Mutating a minibinder against a NIPSNAP domain-containing protein

The starting design is an 87-residue minibinder with three helices, set against a NIPSNAP domain-containing protein from a Planctomycetaceae bacterium. All structures and binding changes here are computed predictions, not experimental observations.

Target sequence: MTVTRRQMMQATAWSGAVGLAISAPREACSTEKTSSSQPMLLQIYFQVAPQLAADFETNYTESYVPALRKQDGYLRSNLLRLFPEQTAQEIEAKATEFNYQMELVFDTEENRRKWVASAEHTVAWPRTIEMAGKVAWRGFDIVGKDQNSQ

Starting binder sequence: MSEEELEDLEVRIQAPAMRRQVERIAAEGGSPEEQLRRVLEELESKARAFEPPSVVYEYYIAQARELARRMSPSEAIAELLRMLRAQ

In silico complex, binder last:
């Protein structure tokens, strides 16, 4: 039996005021906070089982990046794989439960939020996180930059 | 895309993803009790990876918990998978 999202909301009844979210437009207050056109970086941390690592990396290249490239304000991204244990020990790195990190850069936080609300994100994000156990993130304003040419 | 179309897309994407997650956990071994615990933990974690938390994940978490109250862990996992496959 196919269940609609509306039916899912009604059935869980425990969303509290969420079922009334339309009547509480707190989203407008969040919009007021995006007046700055400051470039930003989002770091997303993933715990990916070894047997899924290749598929996770392929998903970034073949699915996630194409979705990002359609977005206004998307500047660049990287997918990072944590050093193997021996290399991490050699550089005295702190232990972490996350073995992958994605970094996304947008020209403004407003455009990153448009990405999060987009149909492309609706497809790409669930596909990405299904390959991870834990997921976490942090956002940063980019307040300085340097690049060594060549 | 309309709000209704986007909501339908969420279900069409997230339900199969959830099904695959449950199938992976069931294939990893362990007792049915341990598998059900991992299913609930993983689905709960994934619901919070959305802002606001995923309605679709929260619905199936609630279904899984209700099933667990009424039947054995192995039966609950099988019924949860049947529901997700029918979606």
């Amino acid at each position: 039996m196919t269940v609609t999202r509306r039916q899912m909301m009604q059935a869980t009844a425990w969303s509290g005021a969420v079922g009334l979210a339309i009547s509480a437009p707190r989203e407008a207050c969040s919009t007021e906070k995006t007046s700055s056109s400051q470039p930003m970086l989002l770091q997303i941390y993933f715990q990916v089982a070894p047997q899924l690592a290749a598929d996770f990396e392929t998903n970034y290249t073949e699915s996630y990046v194409p979705a990002l490239r359609k977005q206004d304000g998307y500047l660049r991204s990287n997918l990072l794989r944590l050093f193997p244990e021996q290399t991490a020990q050699e550089i005295e790195a702190k232990a972490t439960e996350f073995n992958y990190q994605m970094e996304l850069v947008f020209d403004t936080e407003e455009n990153r939020r448009k990405w999060v609300a987009s149909a492309e994100h609706t497809v790409a994000w669930p596909r990405t996180i299904e390959m991870a156990g834990k997921v976490a993130w942090r956002g940063f304003d980019i307040v300085g930059k340097d690049q060594n040419s060549q | 895309m309309s709000e209704e179309e986007l909501e339908d897309l969420e279900v069409r994407i997230q339900a199969p993803a959830m099904r695959r997650q449950v199938e992976r956990i069931a294939a990893e071994g362990g007792s049915p009790e341990e598998q059900l615990r991992r299913v609930l933990e993983e689905l709960e974690s994934k619901a919070r990876a959305f802002e606001p938390p995923s309605v679709v994940y929260e619905y199936y978490i609630a279904q899984a918990r209700e099933l667990a109250r009424r039947m054995s862990p192995s039966e609950a996992i099988a019924e949860l998978l049947r529901m997700l496959r029918a979606q």

The binder's first helix runs along a target helix bearing Thr122, Pro126 and Glu130, which its second helix and the following loop also reach. Its third helix covers the target's N-terminal segment around Arg5 and Met8. Each trial is compared with the baseline, the best design so far.

The first trial, Phe50→Arg, ranks far worse. In the loop after the binder's second helix, Phe50 rests against the target's Trp125, Pro126 and Ile129. Arginine leaves this patch, only grazing Val116 and Trp137, and the neighbouring backbone hydrogen bond from binder Ala49 to Trp125 is lost. A charged group seems a poor substitute for a ring on this nonpolar surface.

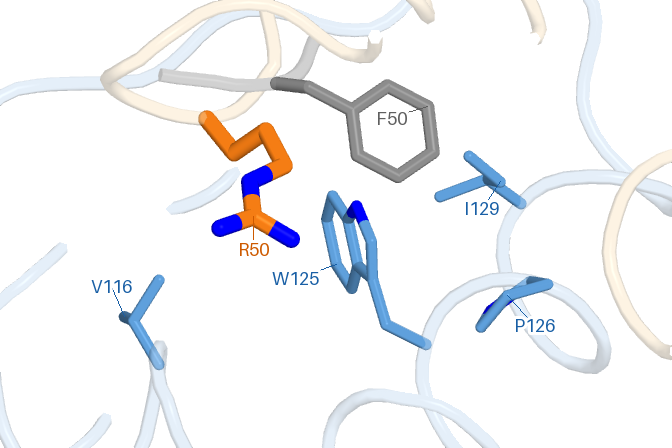
Phe50→Arg with target Val116, Trp125, Pro126 and Ile129, showing the old side chain in gray, the new in orange and the target residues in blue. Throughout, dashed lines are the polar contacts of just the one model drawn; the text goes by what most predictions agree on, which may be fewer bonds.

Glu28→Leu is predicted to be tolerated, with no clear gain. Neither side chain keeps a steady hold on the target from this position in the first helix, so the added hydrophobic surface has no evident partner.

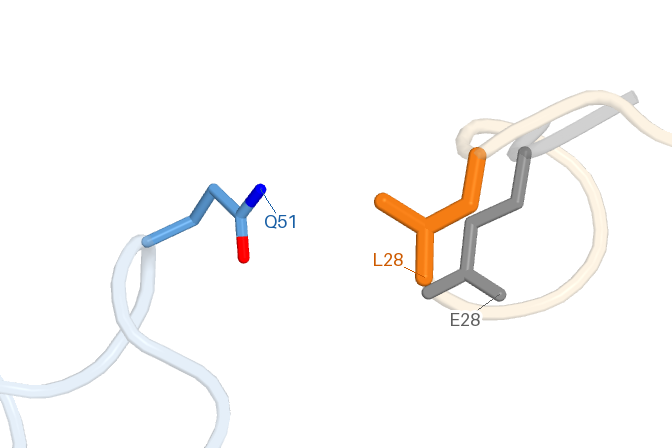
Glu28→Leu with target Gln51.

Phe50→Leu is expected to hurt greatly. The variant cannot be placed reliably on the target, so its contacts are unknown. Since leucine is also nonpolar, the patch around Trp125 probably needs the size or flat shape of an aromatic ring.

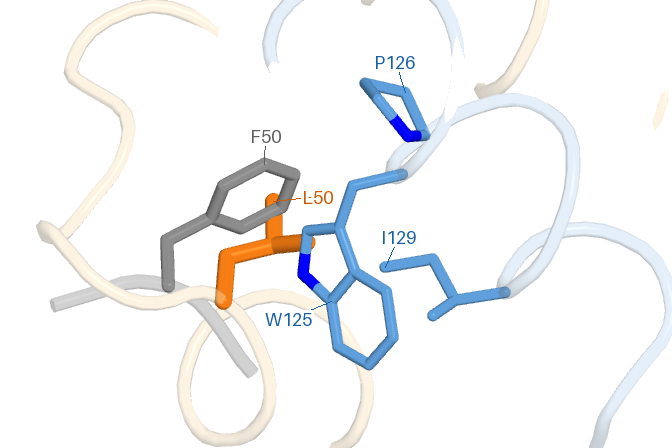
Phe50→Leu, overlaid on the baseline pose, with target Trp125, Pro126 and Ile129.

In the third helix, Val55→Ile ranks level with the baseline. Both branched side chains touch the target's Arg5, Met8 and Met9. The extra carbon fits but finds no new partner.

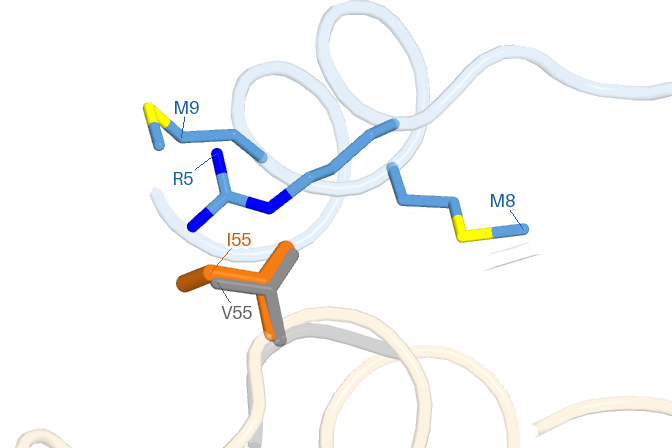
Val55→Ile with target Arg5, Met8 and Met9.

Leu6→Ala is predicted to be damaging. Near the start of the first helix, leucine lies against the target's Ala119 and Thr122, whereas alanine makes no lasting contact. Binder Glu10 also lets go of Thr122. A methyl group appears too short to reach the target from here.

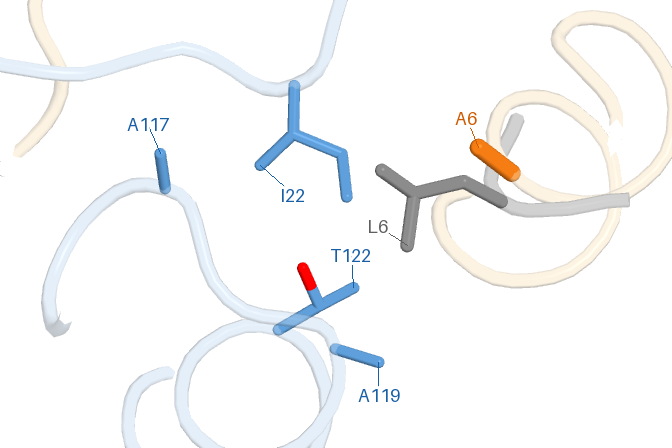
Leu6→Ala with target Ile22, Ala117, Ala119 and Thr122.

With Lys46→Phe, the design ranks far worse. From the second helix, lysine lays its chain against the target's Ile129 and hydrogen-bonds to the backbone of Ala132. Phenylalanine cannot donate that bond, and no dependable binding arrangement emerges for it.

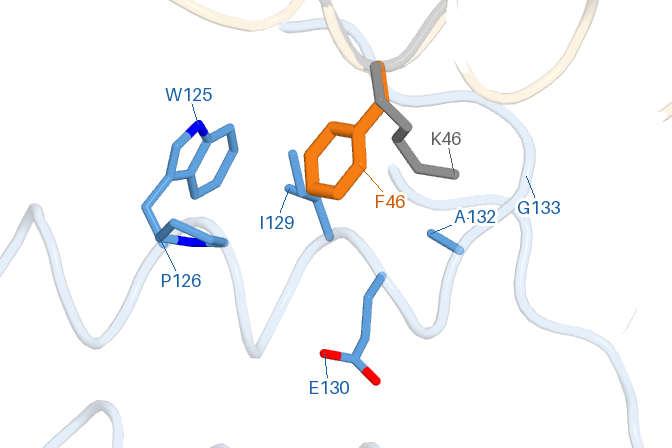
Lys46→Phe, overlaid on the baseline pose, with target Trp125, Pro126, Ile129, Glu130, Ala132 and Gly133.

Lys46→Met is predicted to be severely damaging, and again the binder's placement is uncertain. Methionine is long and flexible like lysine but lacks its amino group. Together, the two substitutions suggest that this charged, hydrogen-bonding tip matters more than nonpolar contact with the target's Ile129.

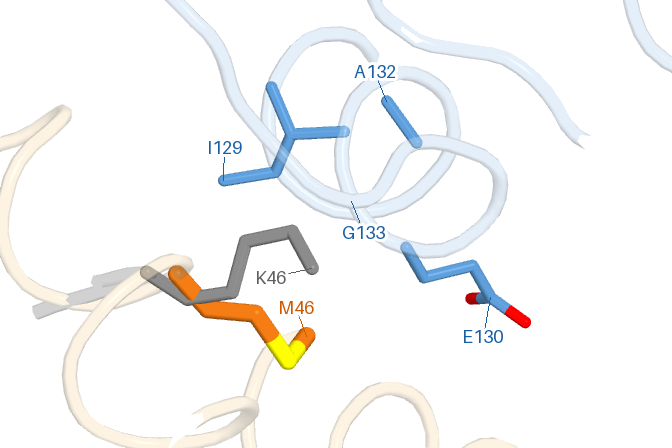
Lys46→Met, overlaid on the baseline pose, with target Ile129, Glu130, Ala132 and Gly133.

Leu6→Lys ranks better. Lysine gives up leucine's contacts with the target's Ala119 and Thr122 and instead hydrogen-bonds to the backbone of Ala117. Binder Glu10 loses Thr122, as it does with alanine, so that loss cannot explain the opposite outcomes. The position seems to reward a side chain long enough to reach the target, even a polar one. Lys6 joins the baseline.

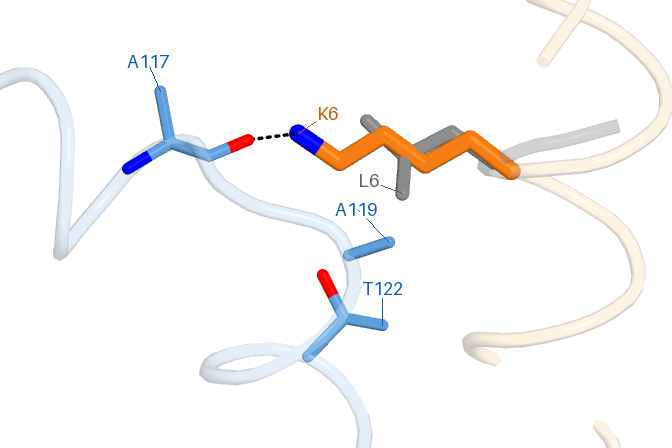
Leu6→Lys with target Ala117, Ala119 and Thr122.

Ala62→Glu is expected neither to help nor to hurt. Alanine in the third helix has no regular target partner, while glutamate reaches Ser15. That contact forms no salt bridge and apparently adds little.

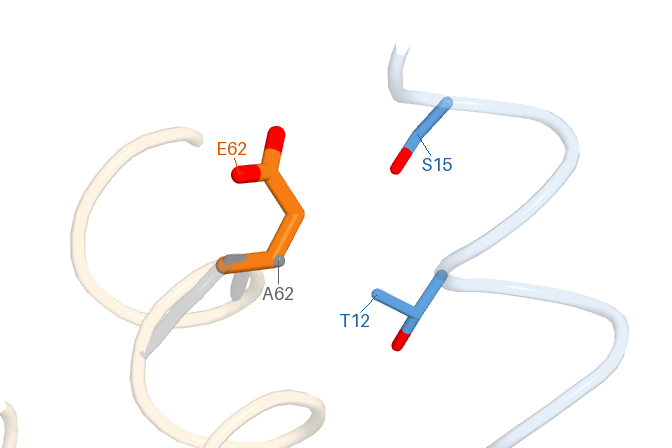
Ala62→Glu with target Thr12 and Ser15.

Reversing a charge in the second helix, Glu42→Lys, ranks far worse. Glutamate touches the target's Gly133 in the baseline, and the lysine variant yields no trustworthy complex. So modest a contact hardly explains the drop, though repulsion from the target's nearby Lys134 may contribute.

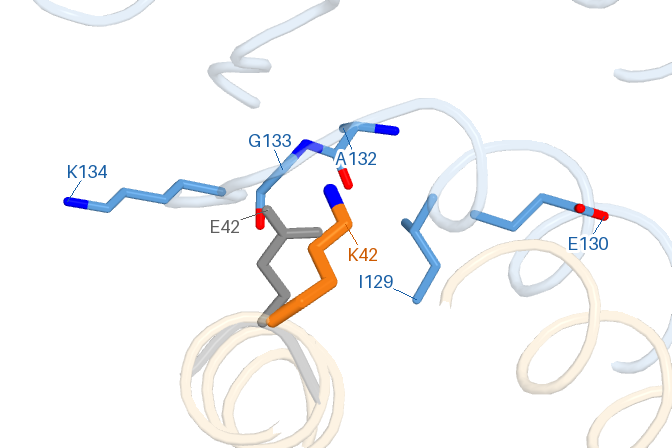
Glu42→Lys, overlaid on the baseline pose, with target Ile129, Glu130, Ala132, Gly133 and Lys134.

Val55→Ile, now tried alongside Lys6, is again predicted to be tolerated without benefit. Isoleucine keeps valine's contacts with the target's Arg5, Met8 and Met9, and the baseline retains valine.

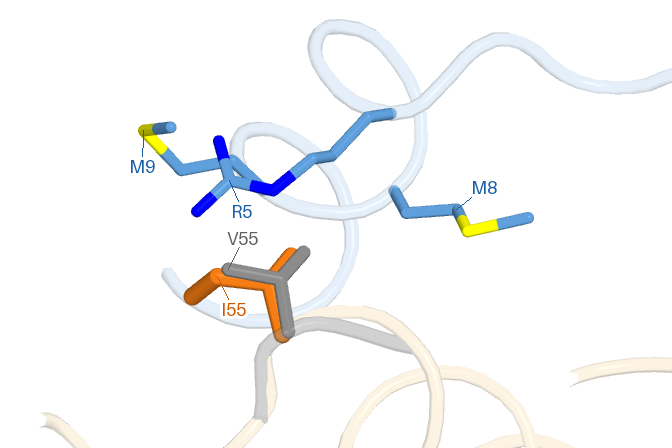
Val55→Ile in the Lys6 design, with target Arg5, Met8 and Met9.

At the binder's C-terminus, Gln87→Lys ranks about the same. Lysine loses glutamine's contact with the target's Thr2 but preserves a hydrogen bond to the backbone of Val3. Either polar residue seems to serve.

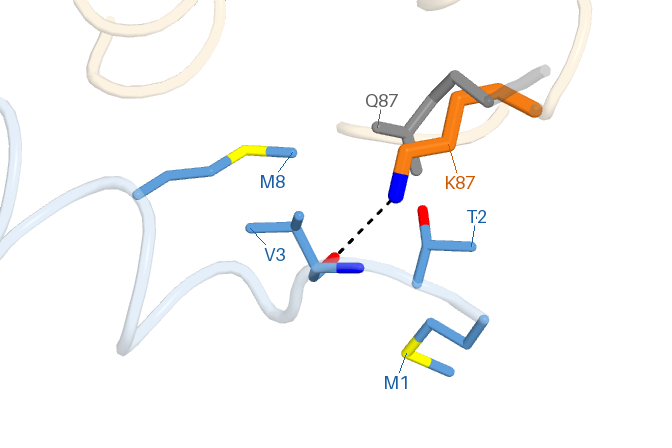
Gln87→Lys with target Met1, Thr2, Val3 and Met8.

Ala17→Met is predicted to be strongly advantageous. From the middle of the first helix, alanine reaches only the target's Glu130, while methionine extends across Pro126 and Ile129 as well. It probably fills out the nonpolar patch that binder Phe50 already covers in part. Elsewhere, binder Lys46 gains a hydrogen bond to the backbone of Gly133, and binder Glu51 forms a salt bridge with Arg112. Lys6 trades its hydrogen bond for simple contact with Ala117. Met17 is carried forward.

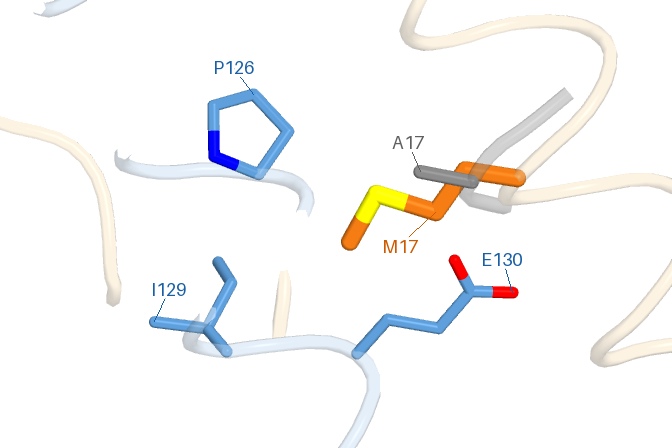
Ala17→Met with target Pro126, Ile129 and Glu130.

Glu7→Lys leaves the ranking essentially unchanged. Glutamate in the first helix forms a salt bridge with the target's Arg5, whereas lysine has no steady partner. Binder Glu10 loses its own bridge to Arg5 too. These ion pairs appear dispensable, perhaps because water competes well for their charges.

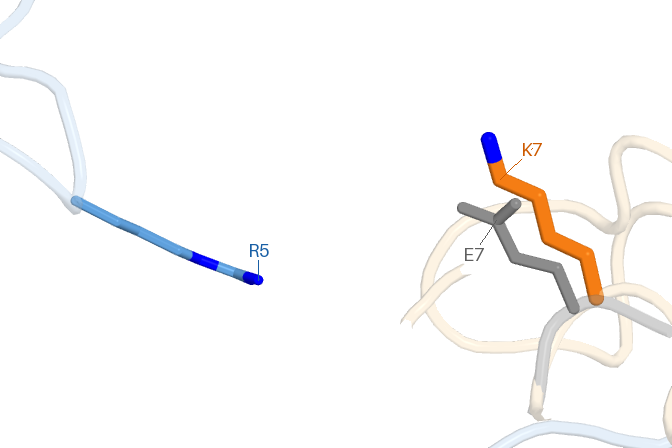
Glu7→Lys with target Arg5.

Val55→Glu is predicted to be tolerated, but no better than valine. Glutamate keeps contact with the target's Met9, gives up Met8 and forms a salt bridge with Arg5, which binder Glu7 loses. The exchanges may simply cancel.

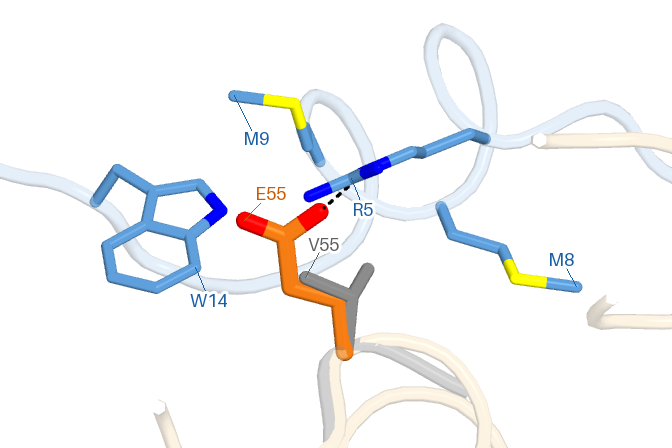
Val55→Glu with target Arg5, Met8, Met9 and Trp14.

Arg48→Lys, in the second helix, ranks alongside the baseline. Both side chains are positive and only skim the target's Trp137, so little changes at the interface.

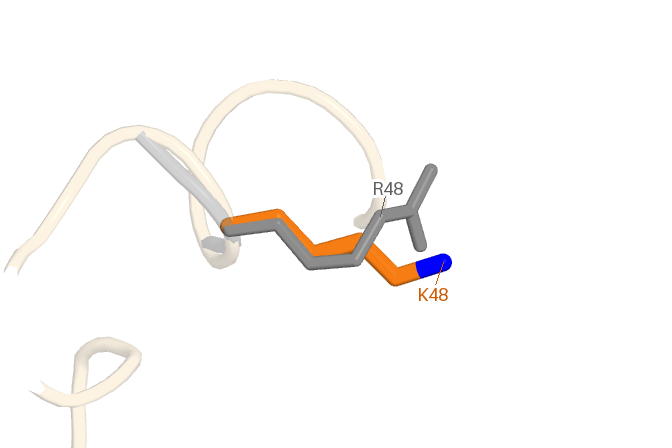
Arg48→Lys, with no target residue near enough to be drawn.

The best design overall carries Leu6→Lys and Ala17→Met. It ranks far better than the starting design, and its interface is predicted with confidence.

Final binder sequence: MSEEEKEDLEVRIQAPMMRRQVERIAAEGGSPEEQLRRVLEELESKARAFEPPSVVYEYYIAQARELARRMSPSEAIAELLRMLRAQ

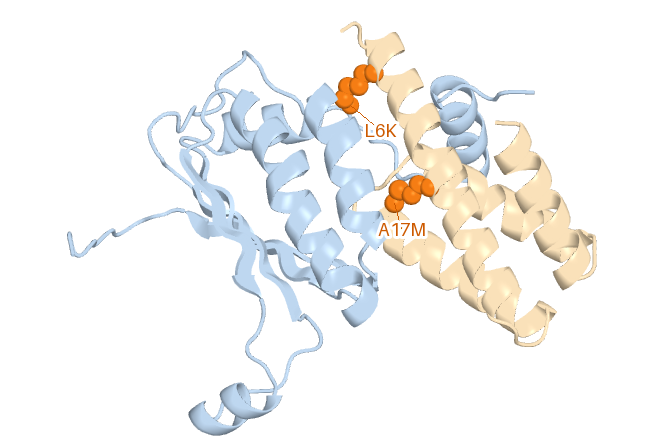
The final complex, with the target in pale blue, the binder in pale orange and the mutated side chains as orange spheres.

The predictions favor a binder that covers the target's Trp125, Pro126 and Ile129 with an aromatic ring at position 50 and a long nonpolar side chain, such as methionine, at 17. Beside this patch, they favor lysine at 46, bonding to the target backbone at Ile129, Ala132 and Gly133, and glutamate over lysine at 42. Position 6 does best with a long side chain, with lysine reaching the target's Ala117.

At the target's N-terminal segment, binder Val11, Val56, Tyr59 and Tyr60 surround Met8, though their importance is untested. Nearby positions 7, 55 and 87 accept the substitutions tried without predicted gain. The changes to avoid are arginine or leucine at 50, a nonpolar residue at 46, a positive charge at 42 and shortening position 6 to alanine.